# Reading substitutions in a minibinder against a Bacillales ATP-dependent nuclease

The target is an ATP-dependent nuclease from Bacillales, or possibly one domain of it.

Target sequence: MYISGIEIKNFRSFDNINIDFHEGVNVLIGHNNSGKSNLLRALAIIFDRTVKKQLSVEDFNNSLTIDSLKKQSPKIVITVRIKQSENEDLMTDELITVSNWLTKLEEPYEAKIQYEFFLPISEEKIMLIRLTKQIIKKKYGI

Starting binder sequence: MLRVEIFLDGKFVGTLEYYGYGNHSVKAFDVPPEFWDRLIKEVKSKKPGEEFDFVFDGKTYRVRRLPQ

In silico complex, binder last:
């Protein structure tokens, strides 16, 4: 099984992106170091056991607006797609164990993992105030 | 960490791992955000290993809070 793609919504430098990966080595080429590091950070929150699973209001996308906050409570969504490797032979016991996680029940098998950060109802008002102050600070440089 | 298995009509439909402060991961399951907020609140009042019914949007899910 390998990571076949990632979709990132409302997370740091990413408003809404979708990237497909090849099996094997993938090379990310670009001018923006914050984009590459934020992509690796999104993968780490899902797969790295040493990473604290605690996104916060500071992790929201830079383009988030006050008007959008009035309409809907914001959330961060990171979705990883996983596919069976072309030459991978999954043992029958492995298939039985993971079958409930699969989004496709025929070869090549596929799976999906999603990580979300939302504002808990009990803290929503305080977090929205913090987020609003953060948006204003970025917009006006204060 | 809080972990649950979720069933609909006797079939496994997904899992949730809740890390606290609005942070969670899910596998093989897509529902509105309110589903998770309500489910997390209810599961916190259950004992590890306990099962219960959770009604959302006219559907009745069977939910099991896993042992630690």
């Amino acid at each position: 099984m390998y990571i076949s793609g990632i979709e990132i919504k409302n997370f740091r430098s990413f408003d809404n992106i979708n990237i497909d990966f090849h099996e094997g080595v993938n090379v990310l080429i670009g001018h923006n170091n914050s984009g590459k590091s934020n992509l690796l950070r999104a993968l780490a929150i899902i797969f790295d056991r040493t990473v604290k699973k605690q996104l916060s209001v500071e992790d929201f996308n830079n383009s988030l607006t006050i008007d959008s906050l009035k309409k809907q409570s914001p959330k961060i969504v990171i979705t990883v797609r996983i596919k069976q490797s072309e030459n991978e032979d999954l043992m029958t016991d492995e298939l039985i164990t993971v079958s409930n996680w699969l989004t496709k029940l025929e070869e090549p098998y596929e799976a999906k993992i999603q990580y979300e950060f939302f504002l808990p109802i009990s803290e929503e008002k305080i977090m929205l105030i913090r987020l609003t102050k953060q948006i204003i600070k970025k917009k006006y440089g204060i | 960490m809080l972990r649950v298995e979720i069933f609909l009509d006797g079939k496994f439909v997904g899992t949730l791992e809740y890390y606290g402060y609005g942070n969670h991961s899910v596998k093989a399951f897509d529902v509105p955000p309110e589903f998770w907020d309500r489910l997390i609140k209810e599961v916190k009042s259950k004992k590890p290993g306990e099962e219960f019914d959770f009604v959302f949007d006219g559907k009745t899910y069977r939910v099991r809070r896993l042992p630690q």

All structures and outcomes here come from comparing computer predictions, and none is measured.

## Round 1

Binder residue N23, in strand 3, lies against target K53, Q54, L55 and Y115, hydrogen bonding to Y115 and the L55 backbone. What does N23R do?

Prediction: The variant is expected to bind more weakly, so the starting design remains the current lead. The binder shifts, R23 only grazes target F117 and F118, and binder Y19 leaves target K53 and Y115. A long, charged side chain probably fits this site poorly.

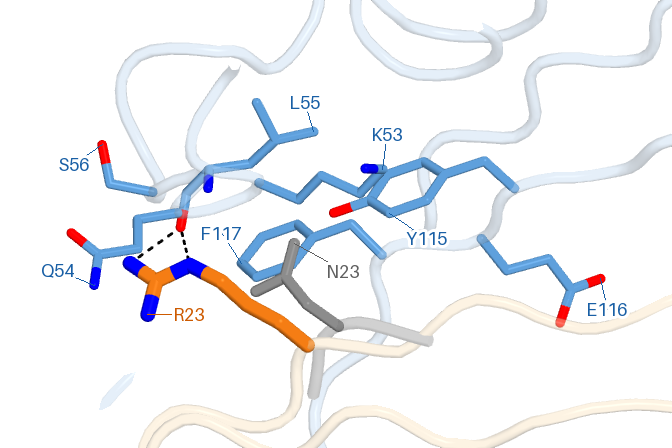
N23R, with the old side chain in gray, the new one in orange and target residues, including K53, L55 and Y115, in blue. Throughout, dashed lines are the polar contacts of just the one model drawn; the text counts only contacts that most of the models share.

## Round 2

Binder H24 touches target E116 and F118, hydrogen bonding to E116 through both backbone and side chain. What if H24L accompanies N23I, which removes the amide bonded to target L55 and Y115?

Prediction: Modelled binding is about unchanged, and the pair is not kept. In a shifted pose, I23 pairs backbones with target F118 and touches P120, while L24 meets target K53 and F117. These contacts may offset the lost hydrogen bonds.

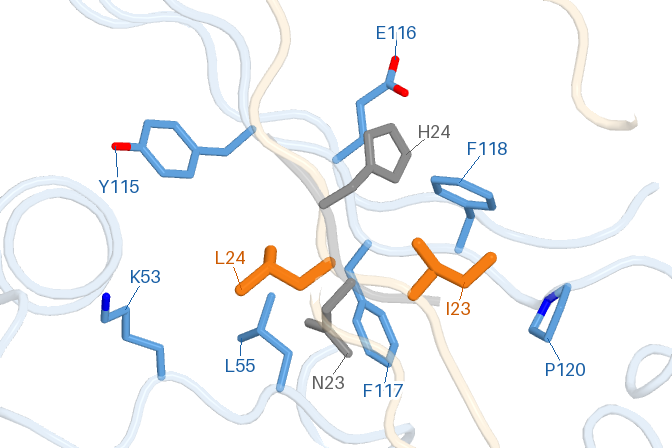
N23I and H24L with target K53, E116, F117, F118 and P120.

## Round 3

Binder V26, also in strand 3, rests on target Q114 and pairs with its backbone. How does V26A fare alongside N23D, which puts an acid by target L55 and Y115?

Prediction: This is a far poorer predicted binder. No reliable pose emerges, so contacts cannot explain the loss. Aspartate lacks asparagine's side-chain hydrogen-bond donor and alanine favors strands less than valine, so either could contribute.

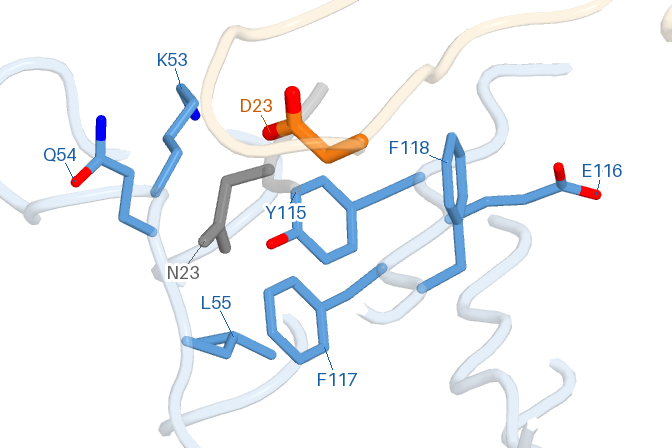
N23D with target K53, Q54, L55 and Y115.

## Round 4

Binder F12, in strand 2, contacts target N100, and binder K27, in strand 3, contacts target W101. What follows from F12S with K27Y?

Prediction: The variant comes out about level in the prediction and is set aside. S12 has no stable partner, but Y27 lies against target W101 and I113. Target K112 gains a backbone hydrogen bond with binder A28 and a salt bridge with binder D30, so gains and losses may cancel.

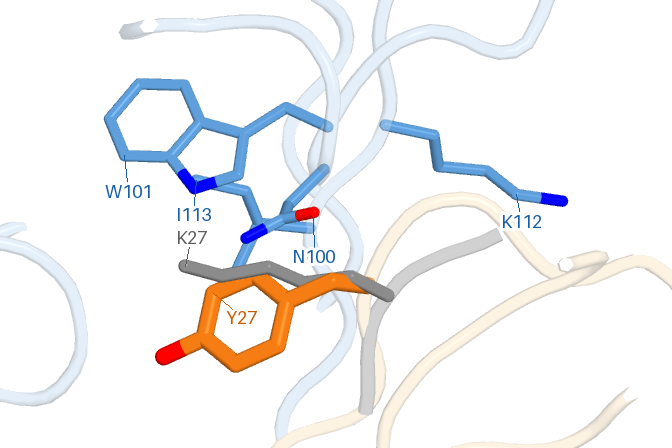
K27Y with target N100, W101, K112 and I113.

## Round 5

I40, in the binder's first helix, leans on target F118. What is the effect of I40D?

Prediction: It is expected to reduce affinity sharply, and the binder cannot be placed with confidence. A carboxylate is costly to take out of water and is probably a poor partner for the phenyl ring.

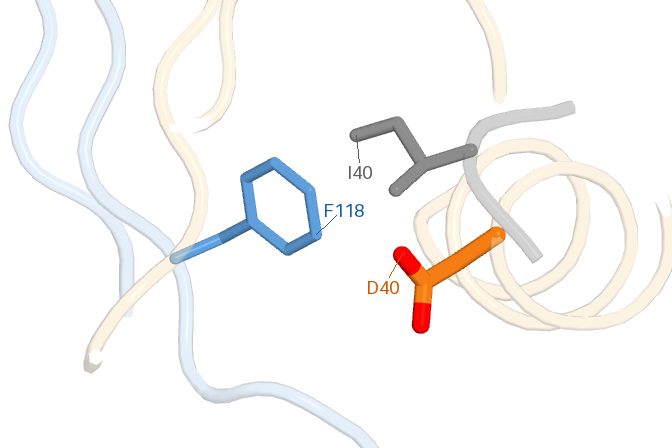
I40D with target F118.

## Round 6

The current lead still has N23, hydrogen bonded to target Y115 and the L55 backbone. How does N23E compare?

Prediction: The substitution is predicted to impair binding, and the pose is uncertain. Taken with the arginine and aspartate variants, this suggests that charge of either sign is unwelcome here.

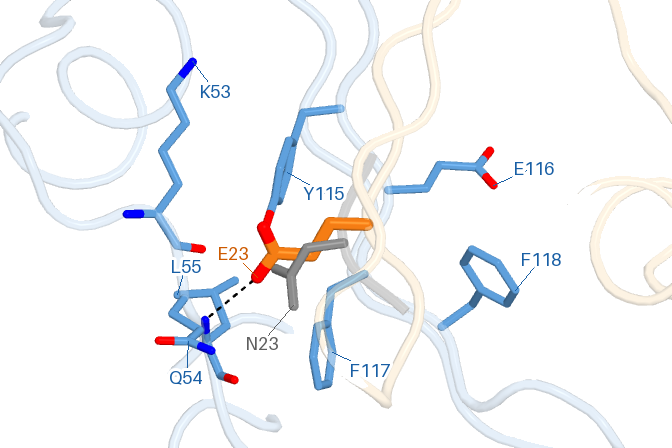
N23E with target K53, Q54, L55 and Y115.

## Round 7

Binder G22, in the loop before strand 3, makes a backbone hydrogen bond with target F118. What happens with G22I?

Prediction: The variant comes out behind in the prediction. The binder moves, I22 touches target F117 without the F118 bond, and binder Y19 exchanges target K53 and Y115 for Q54. Glycine's small size or flexibility may be what lets this loop sit well.

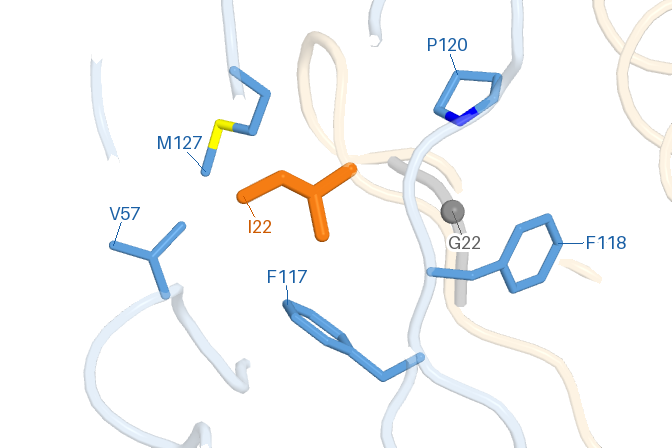
G22I with target F117, F118, P120 and M127.

## Round 8

Binder K27 lays a long, positively charged side chain against target W101. What does K27S bring?

Prediction: This design is predicted to bind more tightly and becomes the current lead. S27 still touches target W101, and binder E17 and S25 now reach it too, though S25 leaves target Y115. A smaller side chain may let the neighboring residues settle closer around the tryptophan.

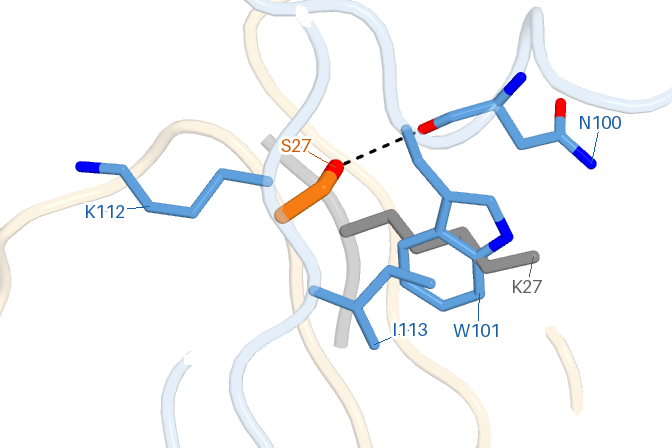
K27S with target N100, W101, K112 and I113.

## Round 9

Y19, in a binder loop, sits against target K53 and Y115. How does the current lead respond to Y19P?

Prediction: It becomes a much poorer predicted binder, with no dependable pose. Proline removes the aromatic ring and constrains the backbone, and either effect could unsettle the loop.

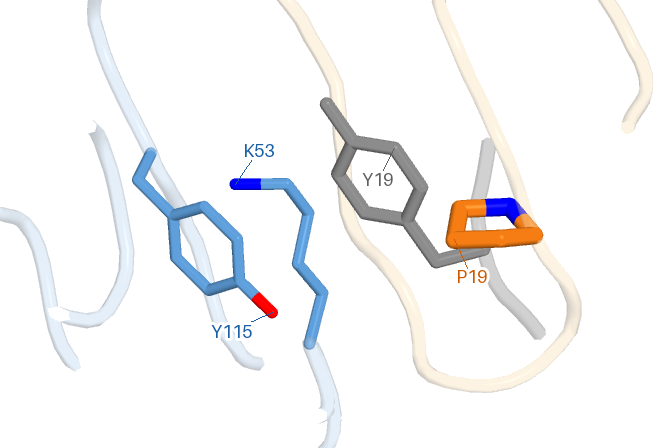
Y19P, laid onto the earlier design's pose, with target K53 and Y115.

## Round 10

Binder Y21, in the same loop, only brushes target Q54, F117, F118 and P120. What comes of Y21N?

Prediction: Binding is predicted to be far weaker. N21 hydrogen bonds to target Q54, but the bonds from binder G22 to target F118 and from binder N23 to target L55 disappear. The tyrosine may help position its neighbors despite making little contact itself.

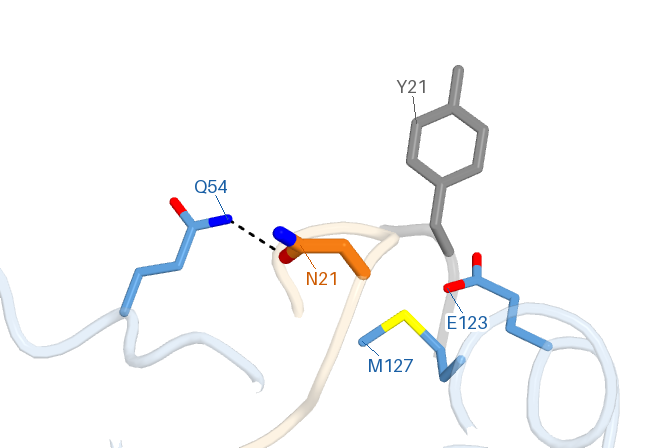
Y21N, with the old binder laid onto the new pose, beside target Q54, E123 and M127.

## Round 11

Binder G22 bonds to the backbone of target F118, and binder S27 touches target W101. What do G22P and S27T do together?

Prediction: The pair falls far behind in the prediction, and its placement is unreliable. Proline has neither glycine's flexibility nor its backbone NH, which could matter, but threonine's share cannot be separated.

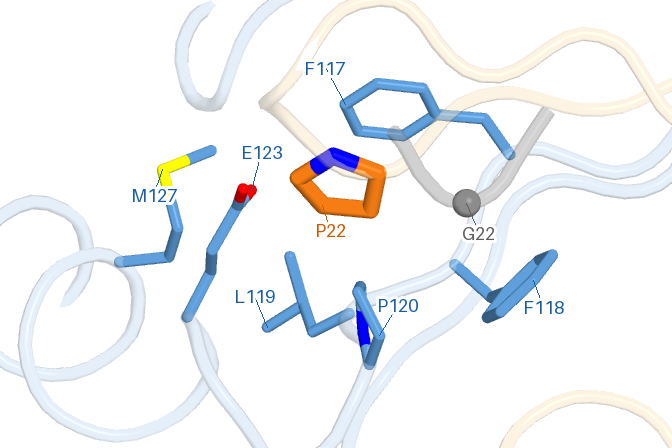
G22P with target F117, F118, L119 and P120.

## Round 12

Binder E17, in strand 2, touches target W101, while binder Y19 meets target K53 and Y115. Where do E17D and Y19R take the design?

Prediction: They are expected to reduce affinity greatly. D17 has no lasting contact. R19 stays against target Y115 and adds hydrogen bonds to target I45 and Q54, while binder T15 and S25 lose target W101. The new bonds apparently fail to repay the lost packing, though neither substitution is isolated.

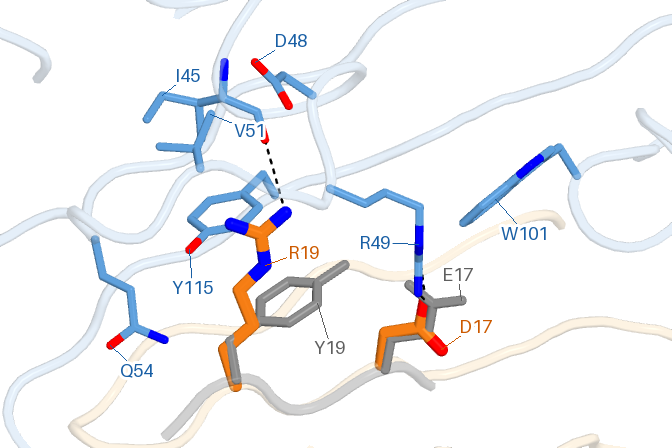
Y19R and E17D with target I45, Q54, W101 and Y115.

## Round 13

Binder H24 hydrogen bonds to target E116 and lies against F118. What if H24F is combined with E17D, which shortens the acid touching target W101?

Prediction: The result is a better predicted binder, and both substitutions enter the current lead. F24 loses the side-chain hydrogen bond but keeps the backbone bond and packing. D17 again lacks a steady partner, while binder Y21 gains target E123 and binder S25 regains target Y115. A phenyl ring may suit F118 in this pose, but the credit belongs to the pair.

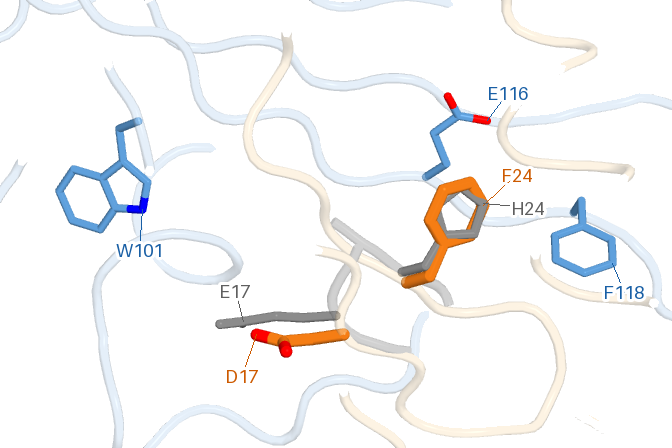
H24F and E17D with target W101, E116 and F118.

## Round 14

Binder N23 still bonds to target L55 and Y115, and binder A28, just past strand 3, pairs backbones with target K112. How do N23G and A28G fare?

Prediction: They are predicted to impair binding severely, leaving no trustworthy pose. Glycines at both ends may make the strand too flexible to pair with the target.

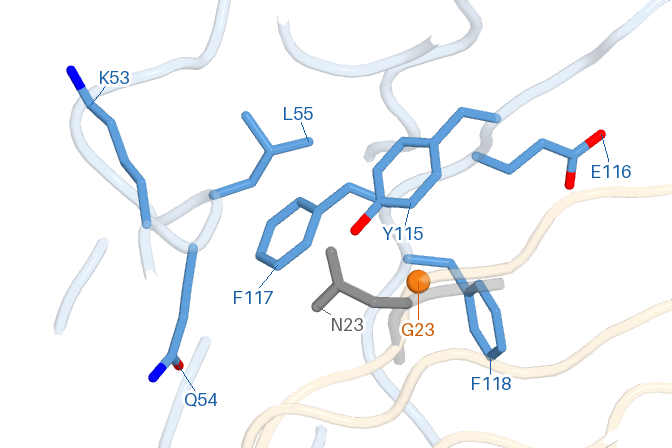
N23G with target K53, Q54, L55 and Y115.

## Round 15

Binder F24 rests on target E116 and F118, and binder S25 on target Y115. What results from F24G with S25L?

Prediction: The variant is expected to bind much more weakly, and its contacts cannot be read reliably. Losing the ring, loosening the strand or crowding Y115 with leucine could each play a part.

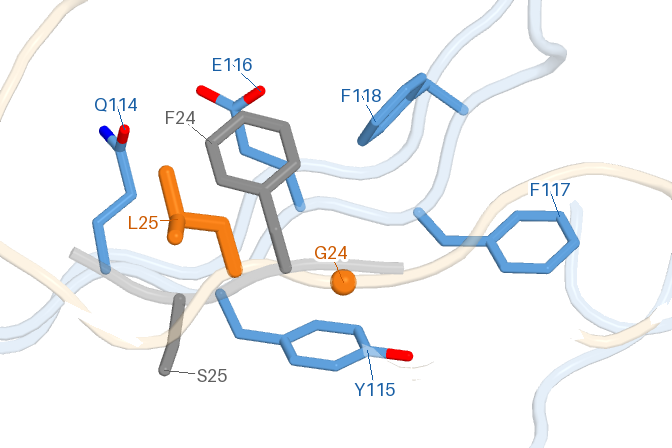
F24G and S25L with target Y115, E116 and F118.

## Round 16

Binder N23 nestles among target K53, Q54, L55 and Y115, while binder F24 pairs with the target E116 backbone. What about N23A with F24H, which restores the histidine?

Prediction: The pair is expected to enhance affinity and is carried into the current lead. The pose shifts so that A23 pairs backbones with target F118, while H24 bonds to the target K53 backbone and touches Y115. Binder F12, L16 and Y18 gain target W101, F118 and P120, respectively, and binder Y19 leaves target K53 and Y115.

Strand 3 appears to slide along the target, with histidine taking over a role like asparagine's. Phenylalanine's side chain could not form that hydrogen bond, so the preference at position 24 may depend on its neighbor.

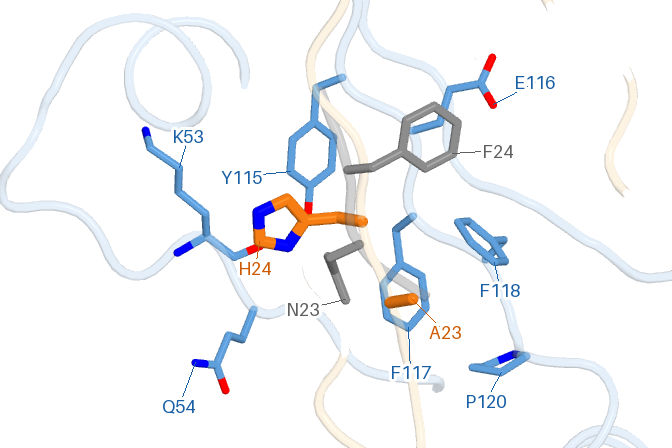
N23A and F24H with target K53, Y115, F118 and P120.

## Round 17

Binder Y18, in strand 2, now touches target P120, and binder D37, in the first helix, hydrogen bonds to the target I121 backbone. What do Y18F and D37L change?

Prediction: The design lands far behind in the prediction. F18 hardly reaches target P120, L37 meets target F118 instead of I121, and binder Y19 loses target Q54 and F117. Both substitutions remove polar groups, either of which may help hold the pose.

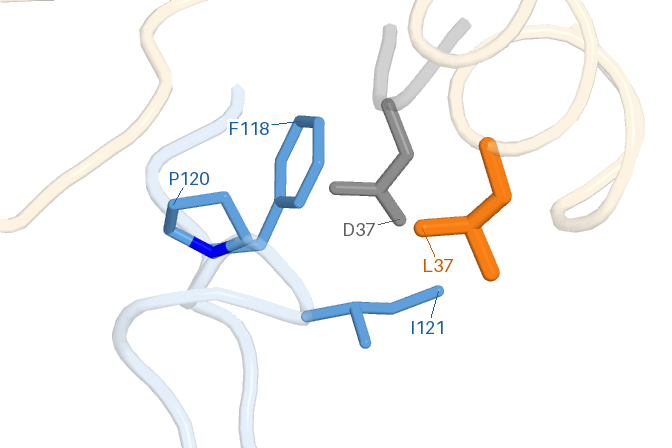
D37L with target F118, P120 and I121.

## Round 18

Binder F12 lies against target N100 and W101, and binder Y19 against target Q54 and F117. How does F12Y with Y19N turn out?

Prediction: This is a far poorer predicted binder. Y12 keeps the same partners, but N19 only skims target Q54, and binder H24 loses its hold on target K53. Loss of the ring at position 19 is a plausible cause, consistent with earlier rounds, although F12Y may contribute.

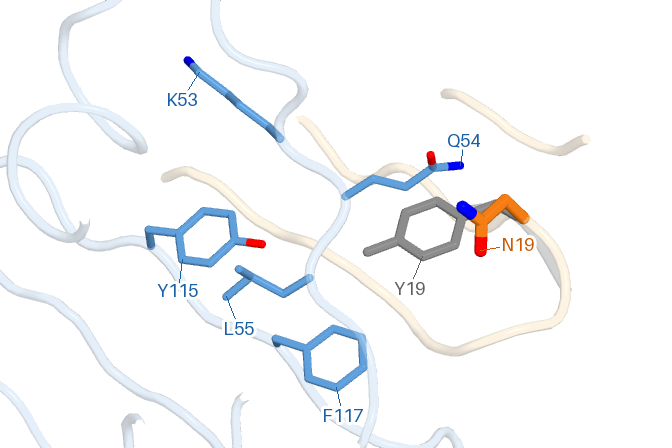
Y19N with target K53, Q54, Y115 and F117.

## What does this target want from a binder?

The best design overall comes from round 16. It carries E17D, N23A and K27S and is predicted to bind far more tightly than the start, with a confidently modelled interface.

Final binder sequence: MLRVEIFLDGKFVGTLDYYGYGAHSVSAFDVPPEFWDRLIKEVKSKKPGEEFDFVFDGKTYRVRRLPQ

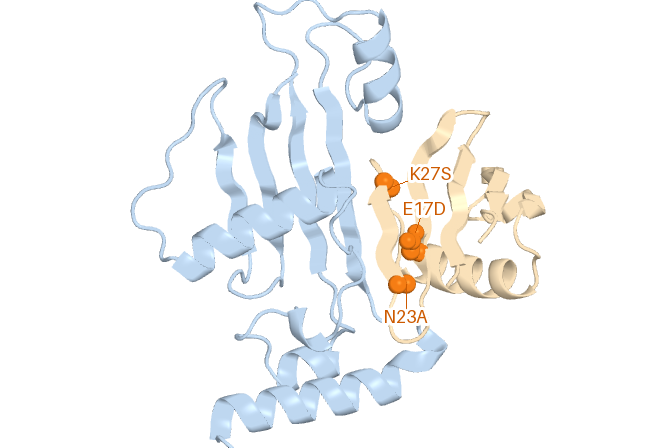
The final complex, with the target in pale blue, the binder in pale orange and side chains that differ from the start as orange spheres.

The predictions favor a binder strand that pairs with the target's own, joining binder A23, S25 and S27 to the backbones of target F118, E116 and Q114. They prefer serine to lysine at position 27, and a small, uncharged alanine at 23 together with a histidine at 24 that reaches target K53. D17 is carried along without evidence of a benefit of its own.

Around this strand, the favored design covers the target's rings with nonpolar side chains. Binder F12, V26 and A28 meet target W101, and binder L16, W36 and I40 meet target F118. Binder Y18, Y19 and Y21 lie on target P120, F117 and M127, respectively. Binder D30 adds a salt bridge to target K112, and binder D37 a hydrogen bond to target I121.

The predictions disfavor charge at binder position 23, an acid at 40, and the tested replacements of Y19, Y21 and G22. On the evidence of paired substitutions only, they also argue against new glycines in or beside strand 3, and against removing the polar groups of Y18 and D37 together.